The target was a toxin of the RelE/ParE family, part of a type II toxin-antitoxin system from Phascolarctobacterium. Its binding site spanned several strands, the neighbouring loops and a helix, mixing lysines with aromatic and aliphatic side chains.

Target sequence: MNVLQKRTFKQAYKKLYPSEKYVVDCEIKKLLENPEIGVQKKQDLRGVYVHKFYITNTLYLLAYTYDPVTLRLILLGVHENFYKNLKIAIK

Starting minibinder, 85 residues: DSELLEKKKRLIEMFDPLDDRAQNIAMKLHDEGAKFDELSPTEKKFVKLHDKIYKELSKPDPDEKEFRKMLAEFEKLLDELEAQQ

Backbone model:
Amino acid sequence: MNVLQKRTFKQAYKKLYPSEKYVVDCEIKKLLENPEIGVQKKQDLRGVYVHKFYITNTLYLLAYTYDPVTLRLILLGVHENFYKNLKIAIK
Amino acid sequence: DSELLEKKKRLIEMFDPLDDRAQNIAMKLHDEGAKFDELSPTEKKFVKLHDKIYKELSKPDPDEKEFRKMLAEFEKLLDELEAQQ
Repeated sequence: MNVLQKRTFKQAYKKLYPSEKYVVDCEIKKLLENPEIGVQKKQDLRGVYVHKFYITNTLYLLAYTYDPVTLRLILLGVHENFYKNLKIAIK
Repeated sequence: DSELLEKKKRLIEMFDPLDDRAQNIAMKLHDEGAKFDELSPTEKKFVKLHDKIYKELSKPDPDEKEFRKMLAEFEKLLDELEAQQ
């Protein structure tokens, strides 16, 4: 399965410290093994999944889409404004 | 550490169905351009409790009893707001 990254994901990922990037990389590997672990979204976000995980004590959200050959990473962040930003990112 | 992580995962799993419903409402409020001061009393409680639940999940050791209490109240708010749609 190939990994593609949207600009919105790259921008958030770039701001992370190396230890935080390591955690995100581990969670991406989990998604590569089983992309169904995220919660599937509906309506304006149909086809998008959101995976929640911790970096230290902070709960992060990772939005993505996938098909049998590609995992597409859309957005990474905390809950505030996440879904507003996600709606913008998929347009 | 491991026991605490599993507890947090359980709490997230209890919250996920309610959070999915909550995001639909939150996006509609945003699309309508509503400012917090313009929200109804129920909508204000919803926004505050939604944030409070996330704050509890961000504590080093979330209180499961308090968390379940918050989810029960949150579900009532979701039921009420969804009935208005």

The binder met this surface with two helices. Helix 1 supplied most of the contacts, including a row of aspartates facing target lysines, while helix 2 lay against the region around target Leu59 and His79. Each variant was built on, and compared with, the best design so far, called the working design. All structures and outcomes here were computed, and none was measured.

## Variant 1: positions 12, 30 and 57

The first variant combined p.Ile12Trp/p.His30Tyr/p.Leu57Val. On helix 1, Ile12 had touched target Lys52, Tyr54 and Leu59, and His30 had touched target Lys84. On helix 2, Leu57 had rested on target Leu59, its backbone hydrogen-bonded to target Tyr54. The variant scored far below the starting design and could not be placed reliably on the target. Crowding by the bulky tryptophan was plausible, but no single swap could be blamed.

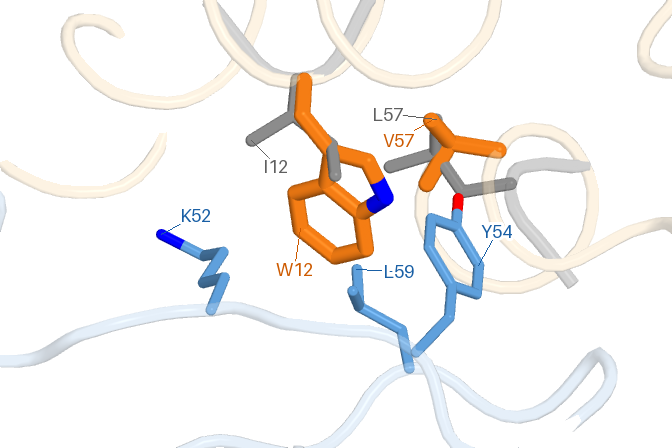
The p.Ile12Trp/p.Leu57Val swaps are overlaid on the earlier pose, with old side chains gray, new ones orange, and target Lys52, Tyr54 and Leu59 blue. The close-ups each come from a single predicted structure, whose polar contacts are dashed; the text counts only contacts that most of the models share.

## Variant 2: position 31

The swap p.Asp31Ala removed a helix 1 carboxylate that had formed a salt bridge with target Lys87 while lying near the like-charged target Asp44. It was predicted to bind worse, and its placement was uncertain. The attraction to the lysine had probably outweighed the repulsion from the aspartate.

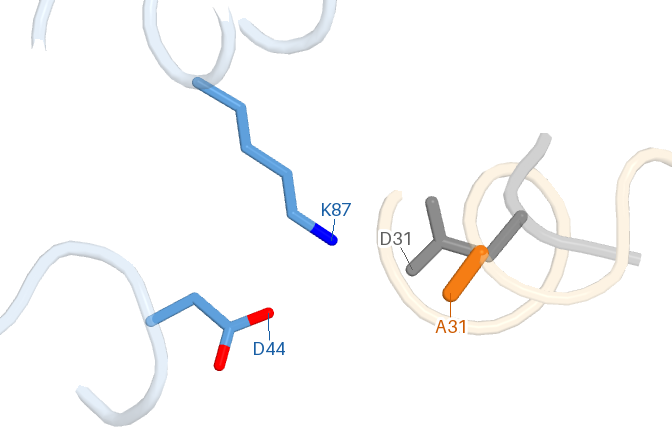
The p.Asp31Ala swap is shown with target Asp44 and Lys87.

## Variant 3: position 8

Early in helix 1, p.Lys8Arg replaced a lysine that had leaned on target Tyr54 and hydrogen-bonded to target Asn57. This variant came out ahead in the prediction and became the working design. Arginine kept both contacts and added a hydrogen bond to the backbone of target Thr56, although binder Ile12 lost touch with target Lys52. The guanidinium group, with its spread of donors, probably bridged the loop more easily than a single amine.

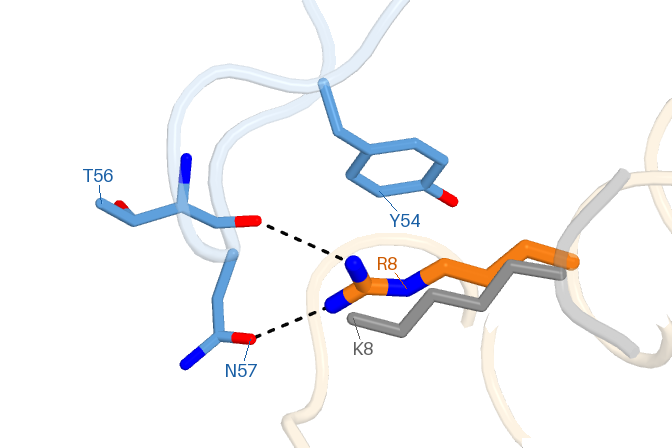
The p.Lys8Arg swap is shown with target Tyr54, Thr56 and Asn57.

## Variant 4: position 54

On helix 2, p.Tyr54Ile replaced the binder's own Tyr54, which had nestled against target Lys52, Leu59 and His79. The variant underperformed badly in silico and gave no dependable complex. A short, branched side chain presumably could not cover the surface spanned by the ring.

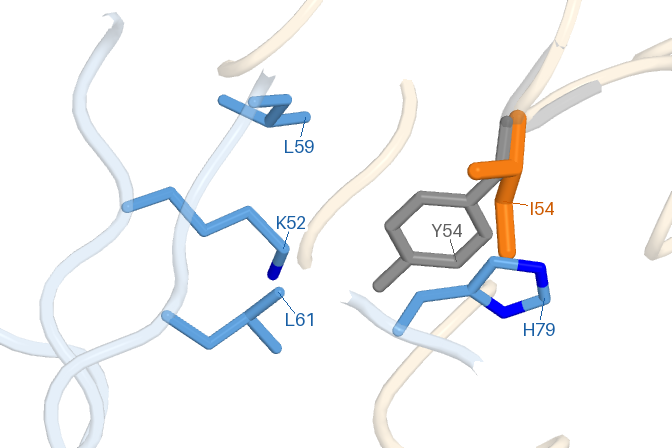
The p.Tyr54Ile swap is overlaid on the earlier pose beside target Lys52, Leu59, Leu61 and His79.

## Variant 5: position 19

The swap p.Asp19Glu lengthened a helix 1 side chain that had formed a salt bridge with target Lys52. The result was predicted to bind far worse, with no clear binding mode. Because the charge was unchanged, the loss suggested that the carboxylate's exact reach mattered.

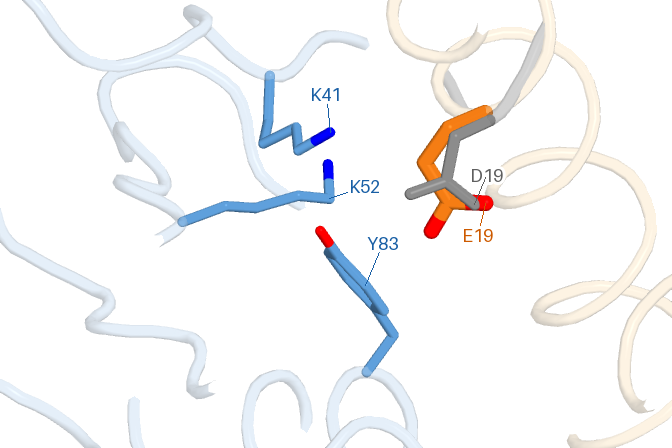
The p.Asp19Glu swap is overlaid on the earlier pose beside target Lys41, Lys52 and Tyr83.

## Variant 6: position 26

In p.Ala26Glu, an acid replaced a helix 1 alanine that had made no consistent contact with the target. The variant scored above the working design and took its place. The glutamate found no lasting partner either, so the contacts did not explain the gain.

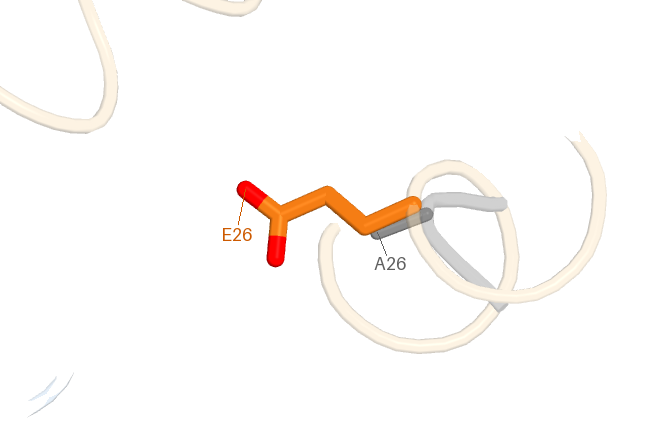
The p.Ala26Glu swap is shown with no target residue near enough to draw.

## Variant 7: position 16

Binder Asp16, on helix 1, had paired with target Lys52, and p.Asp16Tyr exchanged it for a neutral aromatic residue. In the prediction the variant came out far behind, without a trustworthy placement. The lost charge, the added bulk or both may have been responsible.

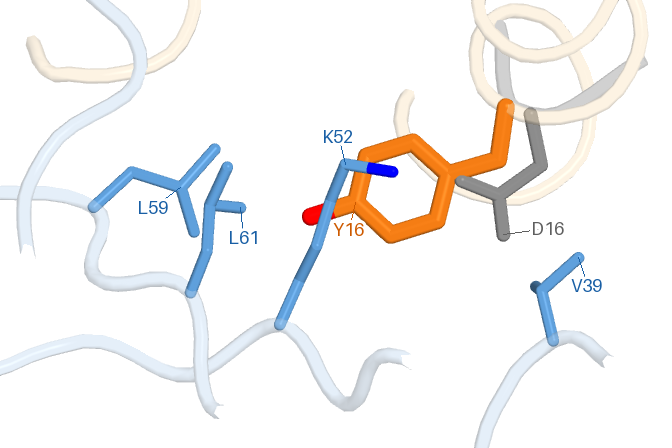
The p.Asp16Tyr swap is overlaid on the earlier pose beside target Val39, Lys52, Leu59 and Leu61.

## Variant 8: position 54

The swap p.Tyr54Ile recurred, now in a binder carrying Glu26, where the tyrosine had still touched target Lys52, Leu59 and His79. It scored far below the working design. Of those partners, isoleucine retained only His79. Hydrogen bonds from binder Gln23 to target Tyr83 and from binder Asp51 to target His79 also disappeared, while binder Asp19 picked up contacts with that histidine. The ring therefore seemed to help seat both helices.

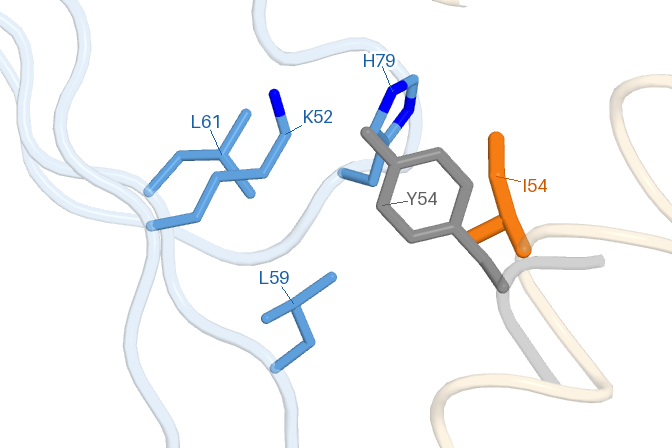
The p.Tyr54Ile swap is shown with target Lys52, Leu59, Leu61 and His79.

## Variant 9: position 54

With p.Tyr54Leu, another aliphatic residue replaced the same ring beside target Lys52, Leu59 and His79. This variant underperformed in silico, though less severely than the isoleucine version. Leucine likewise reached only His79, and the same hydrogen bonds were rearranged. Binder Ile12 regained target Lys52, while binder Met27 lost target Leu45. Leucine's greater preference for helices may have softened the penalty, but hydrophobicity alone apparently could not replace tyrosine.

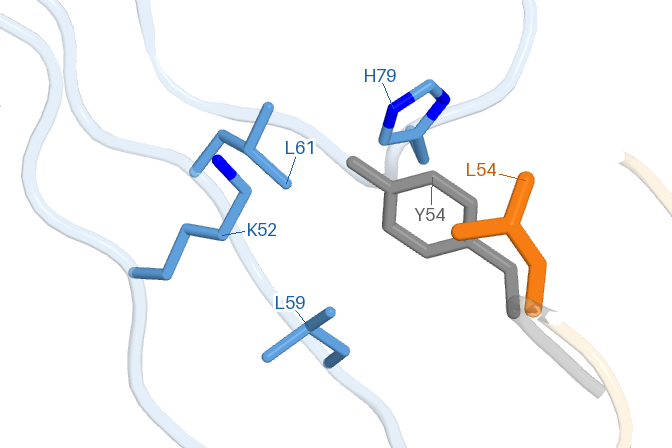
The p.Tyr54Leu swap is shown with target Lys52, Leu59, Leu61 and His79.

## Variant 10: position 20

The helix 1 swap p.Asp20Ser removed an aspartate that by now had salt bridges to both target Lys41 and Lys42. The variant was predicted to bind much worse, and its position on the target was unresolved. A short, neutral hydroxyl was probably a poor substitute for a charge between two lysines.

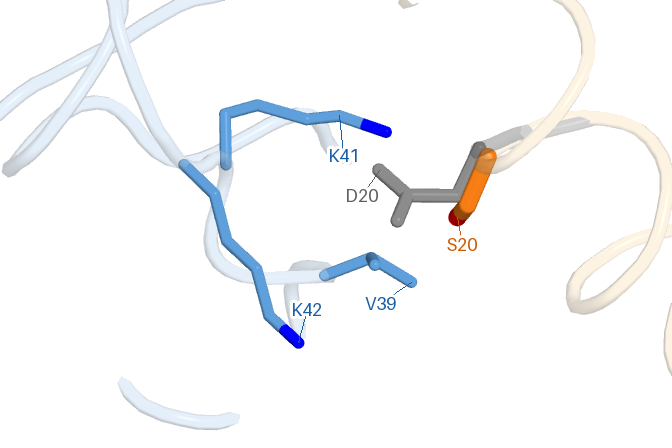
The p.Asp20Ser swap is shown with target Val39, Lys41 and Lys42.

## Variant 11: positions 8, 19 and 20

Three helix 1 residues changed in p.Arg8Leu/p.Asp19Glu/p.Asp20Glu. Binder Arg8 had engaged target Tyr54, Thr56 and Asn57, Asp19 had paired with target Lys52, and Asp20 with target Lys41 and Lys42. The combination came out far behind in the prediction and yielded no credible complex. Leucine could not supply arginine's side-chain hydrogen bonds, but p.Asp19Glu had already been very costly alone, so the other swaps could not be judged.

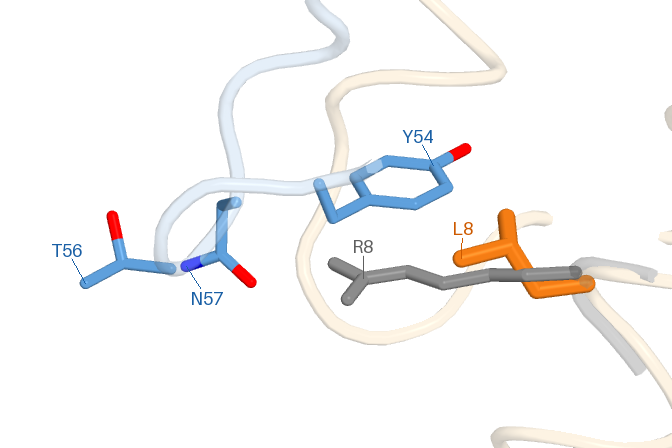
The p.Arg8Leu swap is overlaid on the earlier pose beside target Tyr54, Thr56 and Asn57.

## Variant 12: position 19

The swap p.Asp19Leu put a nonpolar side chain of similar shape where the aspartate had paired with target Lys52. It underperformed by a wide margin in silico, leaving no reliable contacts to inspect. Together with the glutamate result, this suggested that the position needed both a negative charge and a short reach.

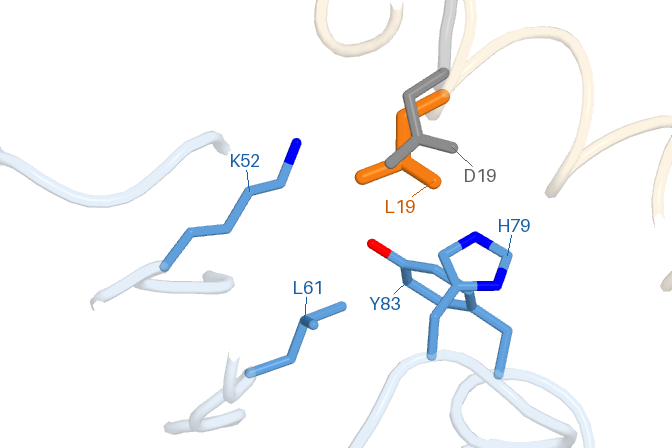
The p.Asp19Leu swap is shown with target Lys52, Leu61, His79 and Tyr83.

## Variant 13: position 23

On helix 1, p.Gln23Ala trimmed a glutamine that had hydrogen-bonded to target Lys41 and Tyr83 and lain against the latter. The variant outperformed the working design in silico and was carried forward. Alanine still touched target Tyr83, binder Asp19 gained packing and a hydrogen bond with that tyrosine, and binder Glu26 now bonded to its backbone. The smaller residue may have let the helix settle closer, trading its own hydrogen bonds for those of its neighbours.

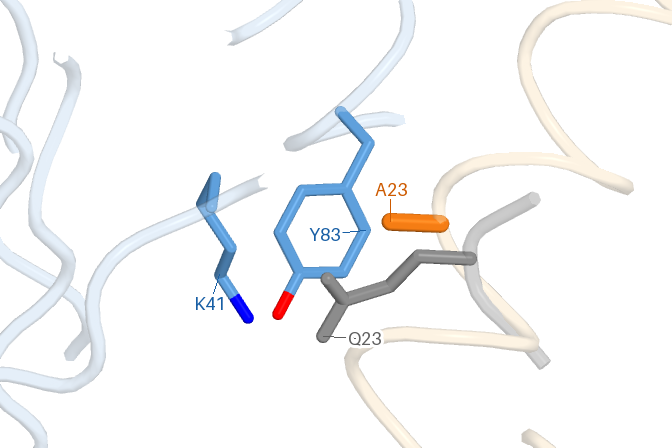
The p.Gln23Ala swap is shown with target Lys41 and Tyr83.

## Variant 14: positions 27, 30 and 58

Both helices changed in p.Met27Ile/p.His30Tyr/p.Ser58Asn. Binder Met27 had contacted target Asp44, Leu45, Tyr83 and Lys87, and His30 had met target Lys84. On helix 2, Ser58 had only grazed target Asn57, Thr58 and Leu59. Predicted to bind better, this variant became the working design.

Binder Ile27 kept all of methionine's partners except Tyr83, and Tyr30 reached target Ile88 as well as Lys84. Binder Asn58 lay against target Thr58 and hydrogen-bonded to the backbone of target Leu59. Added contact at both ends of the site was a likely reason for the gain, although no swap could be credited individually.

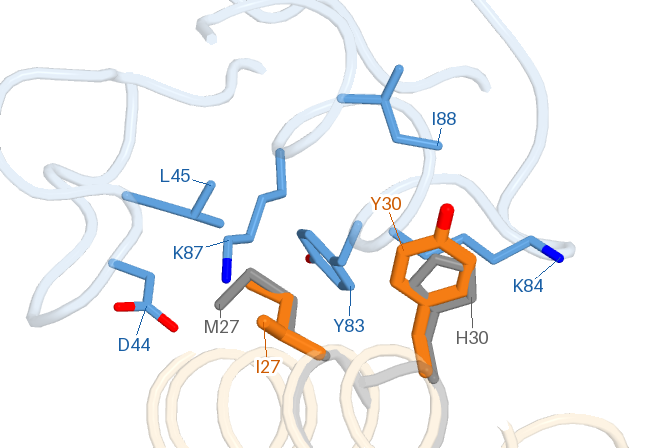
The p.Met27Ile/p.His30Tyr swaps are shown with target Asp44, Leu45, Tyr83, Lys84, Lys87 and Ile88.

## Variant 15: positions 24, 57 and 58

Next came p.Asn24Gly/p.Leu57Phe/p.Asn58Val. On helix 1, Asn24 had touched target Gln43. On helix 2, Leu57 had engaged target Tyr54 and Leu59, and Asn58 target Thr58 and Leu59. The variant scored far below the working design.

Glycine lost its contact, and valine touched only target Asn57, forfeiting the backbone hydrogen bond. Phenylalanine kept leucine's contacts and added packing against target Tyr54. Elsewhere, binder Ile12 shifted from target Leu59 to Lys52, and binder Arg8 and Asp20 regained target Thr56 and Lys42, respectively. The missing hydrogen bond or a helix loosened by glycine could have outweighed these additions, but the effects were inseparable.

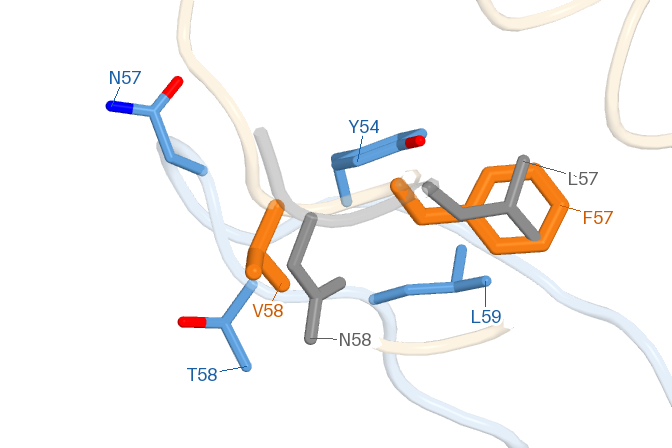
The p.Leu57Phe/p.Asn58Val swaps are shown with target Tyr54, Asn57, Thr58 and Leu59.

## Variant 16: position 8

The swap p.Arg8Lys restored the original residue where arginine had been touching target Tyr54 and hydrogen-bonding to target Asn57. It came out about level in the prediction and was not adopted. Lysine made the same contacts. Arginine's bond to target Thr56 was already absent from the working design, which may explain why its earlier advantage had faded.

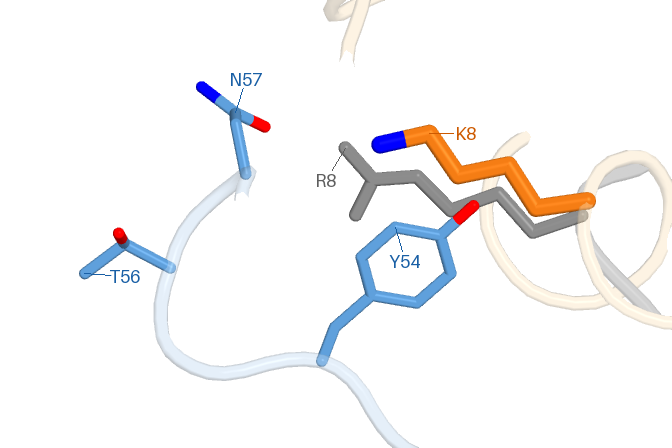
The p.Arg8Lys swap is shown with target Tyr54, Thr56 and Asn57.

## Variant 17: position 12

In helix 1, p.Ile12Val shortened a side chain that had rested on target Leu59. The variant scored about the same, so isoleucine stayed. Valine touched target Lys52, Tyr54 and Leu59. Binder Leu5, Asp20 and Pro60 gained contacts with target Tyr54, Lys42 and Asn57, respectively, while binder Asn58 lost target Thr58. Either branched residue seemed to fit, and the extra contacts brought no clear predicted benefit.

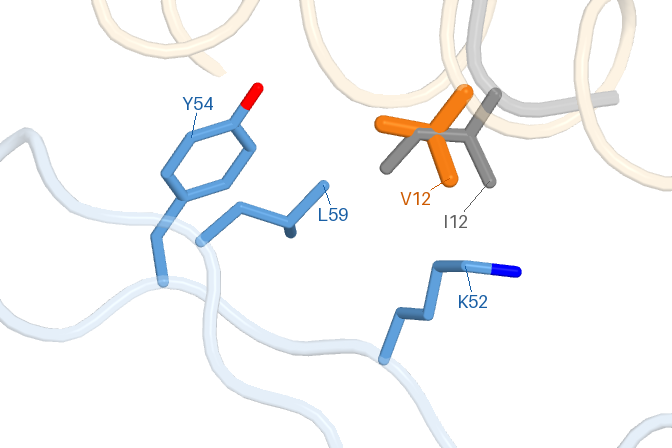
The p.Ile12Val swap is shown with target Lys52, Tyr54 and Leu59.

## The resulting design

The best design was variant 14, which carried p.Lys8Arg/p.Gln23Ala/p.Ala26Glu/p.Met27Ile/p.His30Tyr/p.Ser58Asn. It was predicted to bind far better than the starting design, with a confidently modelled interface.

Final sequence: DSELLEKRKRLIEMFDPLDDRAANIEIKLYDEGAKFDELSPTEKKFVKLHDKIYKELNKPDPDEKEFRKMLAEFEKLLDELEAQQ

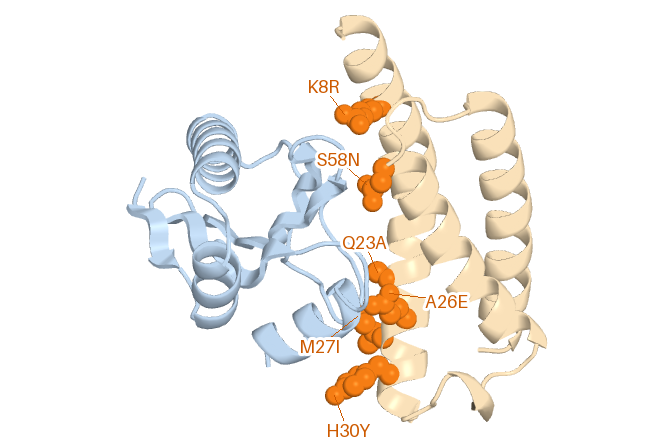
The final complex is shown with the target pale blue, the binder pale orange and the side chains that differ from the start as orange spheres.

The predictions favored a binder that faced the target's lysines with aspartates: Asp16 and Asp19 opposite target Lys52, Asp20 opposite target Lys41, and Asp31 opposite target Lys87. They also favored tyrosine at binder position 54, spread across target Lys52, Leu59, Leu61 and His79. Beside target Tyr83, they preferred a small alanine at binder position 23 and a glutamate at 26.

Toward the edges, binder Ile27, Tyr30 and Asn58 were favored as a group, supplying packing at one end and a hydrogen bond to the target's backbone at the other. Binder position 8 ultimately accepted either arginine or lysine, and position 12 either isoleucine or valine, which joined binder Leu57 on target Leu59.

The predictions argued against neutralizing those aspartates, lengthening Asp19 even with its charge intact, or giving binder position 54 an aliphatic side chain. Tryptophan at binder position 12, glycine at 24 and valine at 58 were also suspect, but each was tested only alongside other swaps.